Student: How does a binder grip a site where greasy strand residues lie beside polar, often acidic loops? The target is a DUF4286 family protein from Sphingobacteriaceae, possibly just one domain of it.

Target sequence: MILYNVTIILENEIQIEWLNWMQREQIPAIMGTDCFISSRLLKVVDSPNEGVTYCVQFISDSIQKLNEFKEKHEGLLNANTPIEFNNKVVIFPTVMEFIDNQ

Starting nanobody: QVQLVESGGGLVQAGGSLRLSCAASGYTSSIYFVGWFRQAPGKEREGVAAMLISGGSILYADSVKGRFTISRDKGKNTVYLQMDSLKPEDTATYYCAALELQDDERSVLQWGQGTQVTVSS

Co-folded model of the target and the binder:
Amino acid sequence: MILYNVTIILENEIQIEWLNWMQREQIPAIMGTDCFISSRLLKVVDSPNEGVTYCVQFISDSIQKLNEFKEKHEGLLNANTPIEFNNKVVIFPTVMEFIDNQ
Amino acid sequence: QVQLVESGGGLVQAGGSLRLSCAASGYTSSIYFVGWFRQAPGKEREGVAAMLISGGSILYADSVKGRFTISRDKGKNTVYLQMDSLKPEDTATYYCAALELQDDERSVLQWGQGTQVTVSS
Repeated sequence: MILYNVTIILENEIQIEWLNWMQREQIPAIMGTDCFISSRLLKVVDSPNEGVTYCVQFISDSIQKLNEFKEKHEGLLNANTPIEFNNKVVIFPTVMEFIDNQ
Repeated sequence: QVQLVESGGGLVQAGGSLRLSCAASGYTSSIYFVGWFRQAPGKEREGVAAMLISGGSILYADSVKGRFTISRDKGKNTVYLQMDSLKPEDTATYYCAALELQDDERSVLQWGQGTQVTVSS
């Protein structure tokens, strides 16, 4: 199992709009590429009042499917971003392999 | 409000090294994130390296892991990006960005103007 972990840091003022867009549009678009079997959206709780950090985790059962996403679809991470979020959100994708199956 | 100024860019041969600096200036501001981003012509801006001040976490893009190192000089409000084993695909404009808490408790991403890095083969 391969984890495509996307760390997101954003201005707190756009948080509600970004969450709506991420859940209703961006996650469905990425899942619609058929490269991933599941997704999770998480908020990092170590910053209670400033600097909102999220993780979106896409799980693939195939390194081949992850490589396909990176070759053909990775542009979706940035190109679908609505212009009202321009320069207010940054992302860092990281590929991980599951070691502990719990 | 925080102002960010990048320096240290230039032309270098493949396999060479550069060190970028991001100097932060301003008054009464708190910074909760600082990072380096790059944009090559015709491409989207991408994250290169970041330092999450809370918790001390450091993030690197997969393409630069083991070659680039982000660090901070706390005394001078300066963040560095040490770039080793440079490749032609590292050619881009490099930007520094910081997440700033302003007086009304709003968070704002502040961006520098960028410094050019060109890696020739």

Tutor: It has to cover nonpolar surface while giving nearby polar groups partners. At the start, the nanobody's F33 and F37 rest on the target's V90 and F92, while its CDR3 loop meets target E11, N12 and E13. Numbering runs sequentially along each chain, without an antibody scheme. Every structure and binding effect we discuss is computed, not measured.

Student: Does R106K, in CDR3, damage predicted binding?

Tutor: It doesn't; binding improves. Arginine forms a salt bridge with target E13, whereas lysine simply lies against it in this model. Binder L109 also gains contact with target E11, and binder L99 loses target G51. These shifts don't clearly explain the gain, but the variant becomes the current lead.

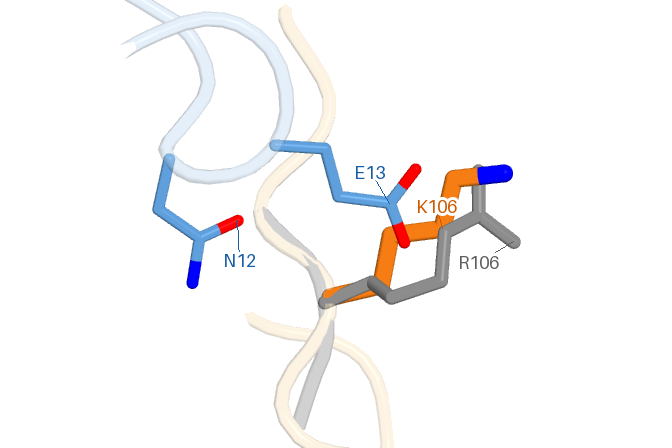
R106K near target N12 and E13, with the old side chain gray, the new one orange and target residues blue. Here and below, any dashes link polar atoms that lie close in one sampled model; only those that persist from model to model count as bonds in the text.

Student: Weaker or stronger in the model: the binder with L52F, in CDR2?

Tutor: Stronger. Leucine has no lasting contact with the target, but phenylalanine reaches its strand residues I9 and T53. The larger ring probably covers surface that leucine leaves open. The current lead now carries R106K/L52F.

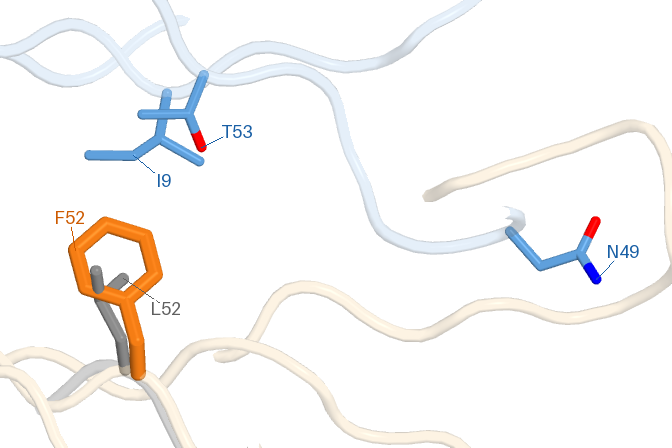
L52F with target I9, N49 and T53.

Student: Is L109Y, in CDR3, predicted to improve on the current lead?

Tutor: No, it is a large step backward. Leucine touches target E11 and K88, and its backbone hydrogen-bonds to E11. Tyrosine keeps that bond and K88, reaches I9, L10 and V90, and hydrogen-bonds to I9's backbone. But binder E105 and S107 each lose a bond to target N12. Accommodating the hydroxyl may pull the loop out of position.

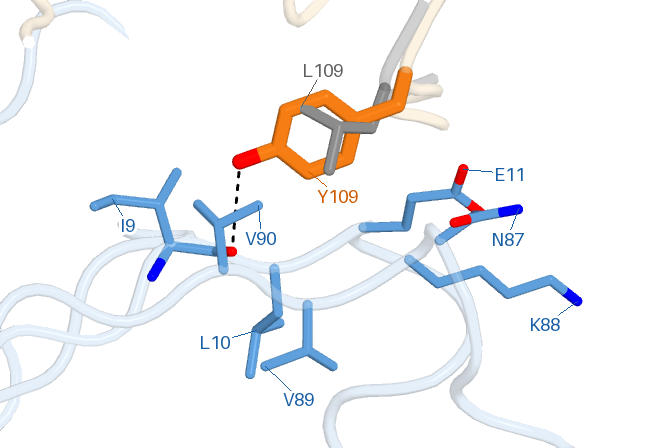
L109Y with target I9, L10, E11 and N87 through V90.

Student: Is K106S expected to bind better, worse or the same?

Tutor: Worse. In the current lead, lysine both touches target E13 and forms a salt bridge with it. Serine keeps only the touch. Binder S54 gains target E50, while binder L109 loses target E11. Losing the charge pair is the likely cost, so lysine stays.

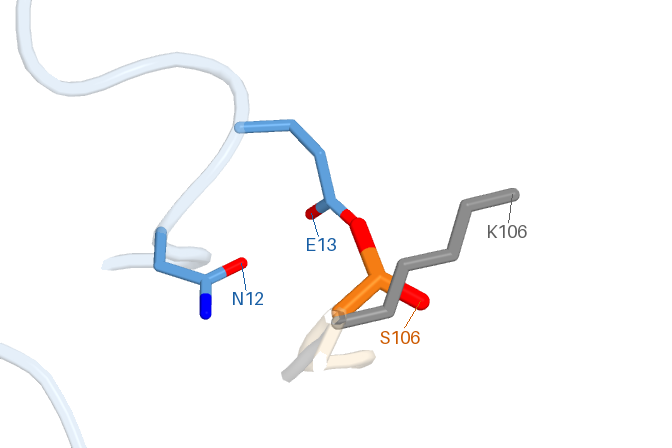
K106S with target N12 and E13.

Student: Does Y32F, in CDR1, harm modelled binding?

Tutor: It does; binding suffers. Tyrosine lies against target N49 and E50, and phenylalanine keeps only E50. The hydroxyl seems to suit this polar loop, although no hydrogen bond from it appears.

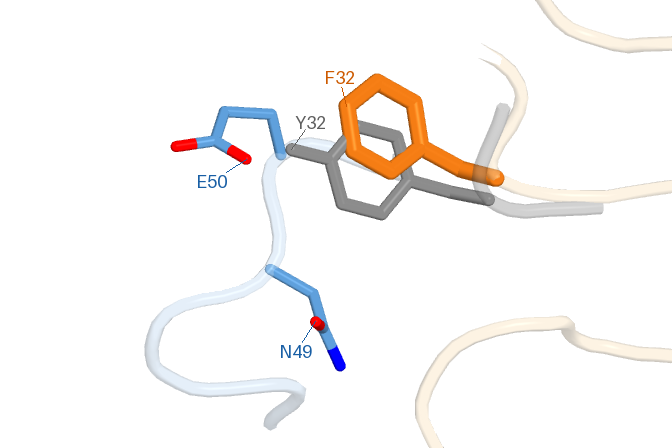
Y32F with target N49 and E50.

Student: With L59A, in CDR2, is predicted binding weaker or stronger?

Tutor: Much weaker. Leucine rests on target T7 and F92. Alanine holds neither, and the binder shifts its position. A methyl group is presumably too short to support this part of the interface.

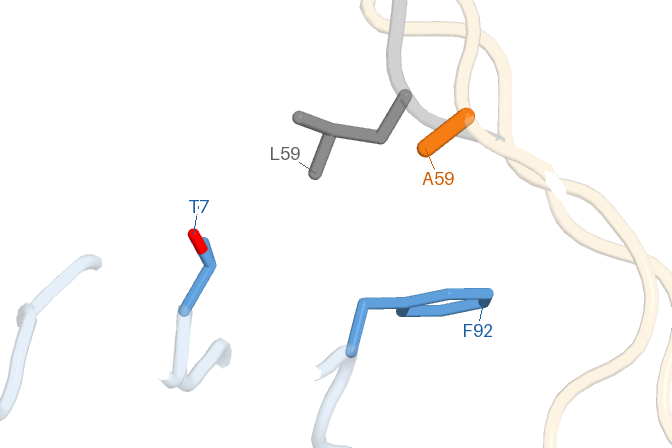
L59A with target T7 and F92.

Student: Do the predictions put S107G, in CDR3, ahead of the current lead?

Tutor: No, far behind. Serine bonds to target N12 through its own backbone, and its hydroxyl bonds to N12's backbone and side chain. Glycine retains only the main-chain bond. That probably removes an anchor, and may also loosen the loop.

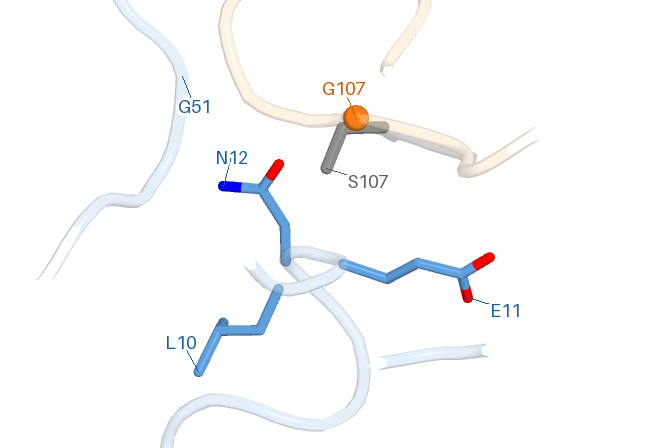
S107G with target L10, E11, N12 and G51.

Student: Does V108L, next door, compute as better, worse or the same?

Tutor: About the same. Both side chains only graze target E11, so the extra carbon seems to have little to work with. The current lead keeps valine.

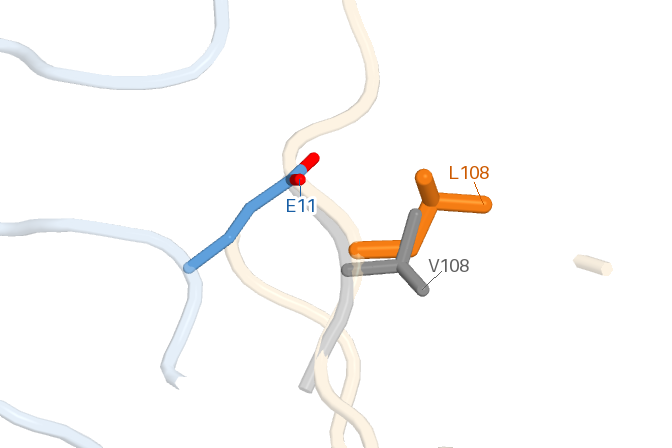
V108L with target E11.

Student: Is L99I, in CDR3, expected to damage binding?

Tutor: Yes, badly. Leucine sits against target G51 in the current lead. Isoleucine meets I9 instead, and binder F52 loses target T53. The two are equal in size, so branching nearer the backbone probably upsets the local fit.

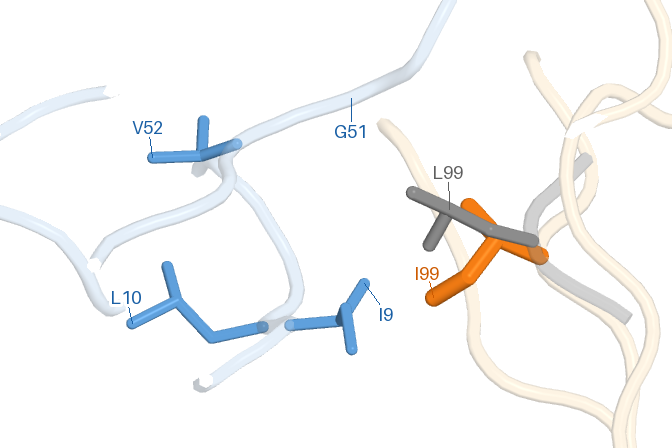
L99I with target I9, L10, G51 and V52.

Student: Weaker or stronger, as modelled: the binder with L59F?

Tutor: Far weaker. The ring keeps leucine's contact with target F92 but loses T7, and the binder moves. Binder K106 loses its salt bridge to target E13, and binder S107 its hydroxyl bonds to target N12. Since alanine also fares badly, this spot appears to need something close to leucine's size.

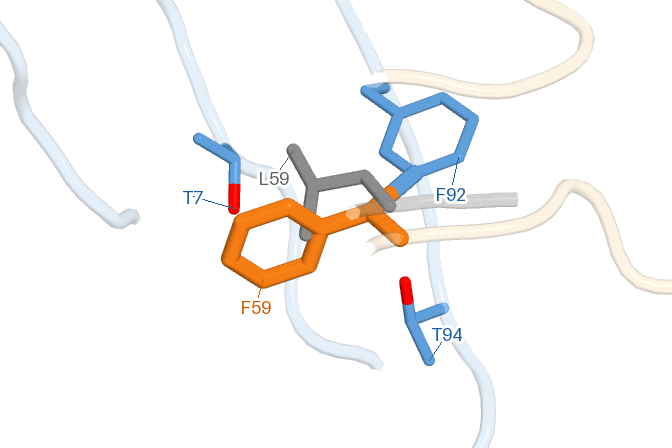
L59F with target T7, F92 and T94.

Student: Is L99W a predicted improvement?

Tutor: No, a major setback. Leucine nestles against target G51, but with tryptophan no reliable bound arrangement emerges, so its contacts are unknown. Together with isoleucine, it suggests a space that is particular about shape.

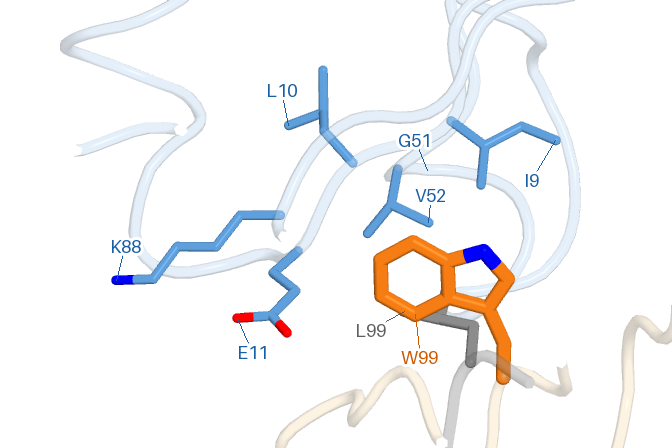
L99W with target I9, L10, E11, G51, V52 and K88.

Student: Is E105D, in CDR3, predicted to be better, worse or the same?

Tutor: Worse. Both residues are acidic, and both bond to target N12 through their backbone. The contacts don't explain the drop; glutamate stays.

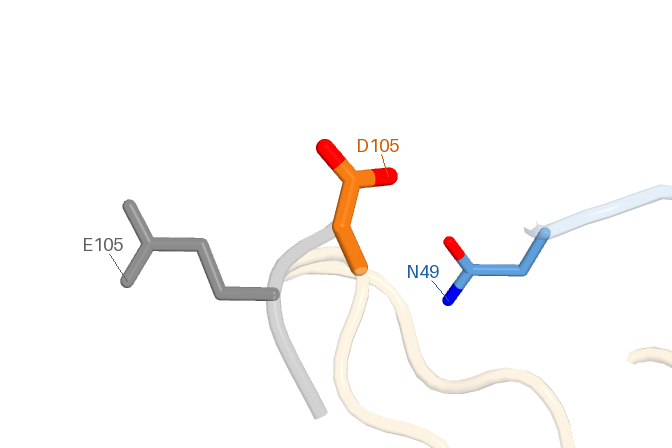
E105D with target N49.

Student: Does L109H hurt binding in the model?

Tutor: It does, severely. The binder can no longer be placed with any certainty, so nothing dependable can be said about what replaces leucine's contacts with target E11 and K88. A polar ring may be poorly suited to the greasy surface nearby.

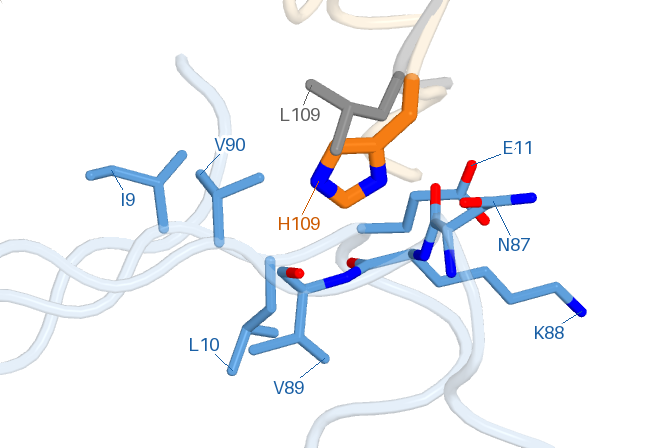
L109H laid onto the earlier design's pose, with target I9, L10, E11 and N87 through V90.

Student: Should we expect weaker or stronger binding with S107R?

Tutor: Much weaker. Arginine keeps the main-chain bond to target N12 and reaches G51, but gives up serine's hydroxyl bonds. Binder F52 also loses target T53, and binder L109 loses target E11. As with glycine, the missing hydroxyl is a likely cause, perhaps compounded here by bulk.

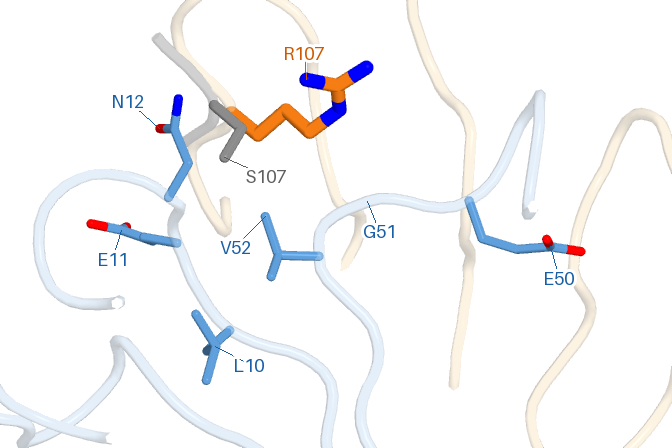
S107R with target L10, E11, N12 and E50 through V52.

Student: Is F33Y, in CDR1, predicted to beat the current lead?

Tutor: No, it falls far short. Phenylalanine lies on the target's nonpolar I9, V90 and F92, while the tyrosine variant yields no trustworthy complex. Burying a hydroxyl there without a partner would plausibly be costly.

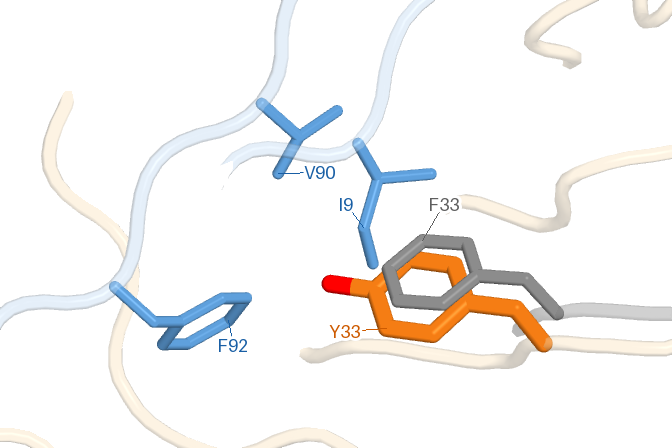
F33Y with target I9, V90 and F92.

Student: Is L109F better, worse or the same for computed binding?

Tutor: Better. Phenylalanine keeps leucine's contacts with target E11 and K88, including the backbone bond, and adds I9, L10 and V90. Binder S54 also gains target E50. The ring reaches much the same surface as tyrosine, but the loop's bonds to target N12 survive. I infer that this spot favors a ring without polar atoms. The swap joins the current lead.

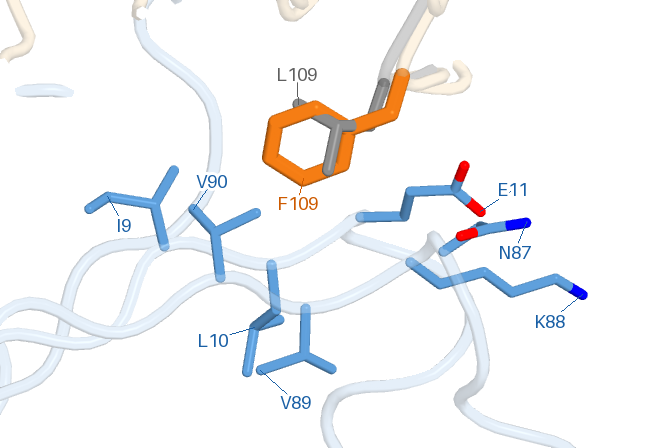
L109F with target I9, L10, E11 and N87 through V90.

Student: Does S107T damage predicted binding?

Tutor: It doesn't; binding is roughly stable. Threonine preserves serine's hydrogen bonds to target N12 and also presses against that residue, while binder S54 loses target E50. This supports the idea that a small hydroxyl side chain is what matters. Serine remains in the current lead.

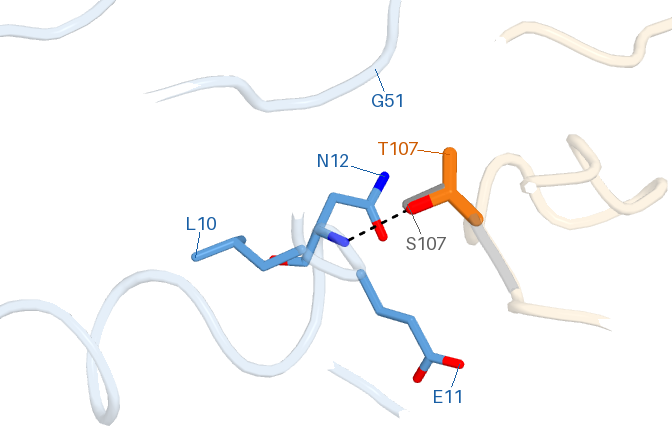
S107T with target L10, E11, N12 and G51.

Student: Weaker or stronger by prediction: the binder with F109I?

Tutor: Far weaker. Isoleucine keeps target E11 and K88 and picks up V89, but loses the ring's hold on I9, L10 and V90. Elsewhere, binder F33 gains target F92 and binder E44 gains target A79, while binder S54 loses target E50 and binder D62 loses its bond to target V95's backbone. Being greasy is apparently not enough; reach and shape seem to count too.

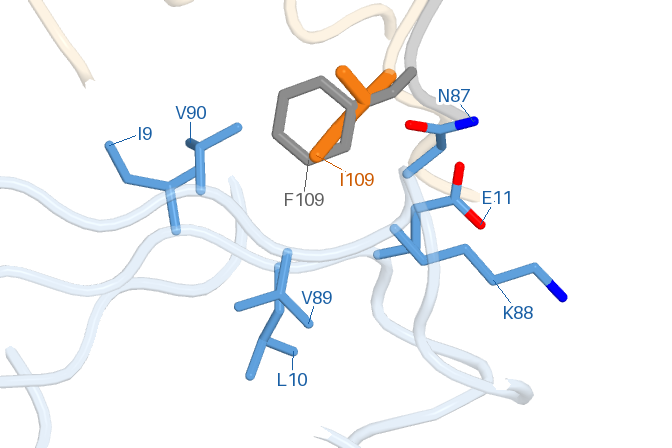
F109I with target I9, L10, E11 and N87 through V90.

Student: Which design comes out best overall?

Tutor: The one carrying L52F/R106K/L109F, which is predicted to bind far better than the start, with a confidently modelled interface.

Final sequence: QVQLVESGGGLVQAGGSLRLSCAASGYTSSIYFVGWFRQAPGKEREGVAAMFISGGSILYADSVKGRFTISRDKGKNTVYLQMDSLKPEDTATYYCAALELQDDEKSVFQWGQGTQVTVSS

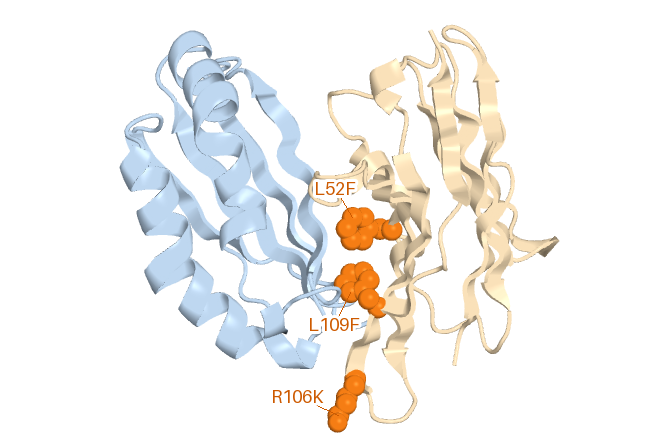
The whole final complex, with the target pale blue, the binder pale orange and side chains that differ from the start as orange spheres.

Student: So what does this target want from a binder?

Tutor: The predictions favor nonpolar rings over the target's strands: binder F33, F52 and F109 all meet target I9, and F33 and F109 also cover V90. Binder F37, A50 and W111 add cover on target V90 or F92, though no variant probes them. Leucine is preferred at binder 59, against target T7 and F92, and at binder 99, near target G51.

On the polar side, they favor serine or threonine at binder 107 for target N12, lysine at 106 for target E13, tyrosine at 32 beside target N49 and E50, and glutamate over aspartate at 105. Binder 108 accepts valine or leucine.

They argue against polar groups on the rings at binder 33 and 109, isoleucine at 109, removing the hydroxyl at 107 or the charge at 106, and changing the size or branching of the leucines at 59 and 99.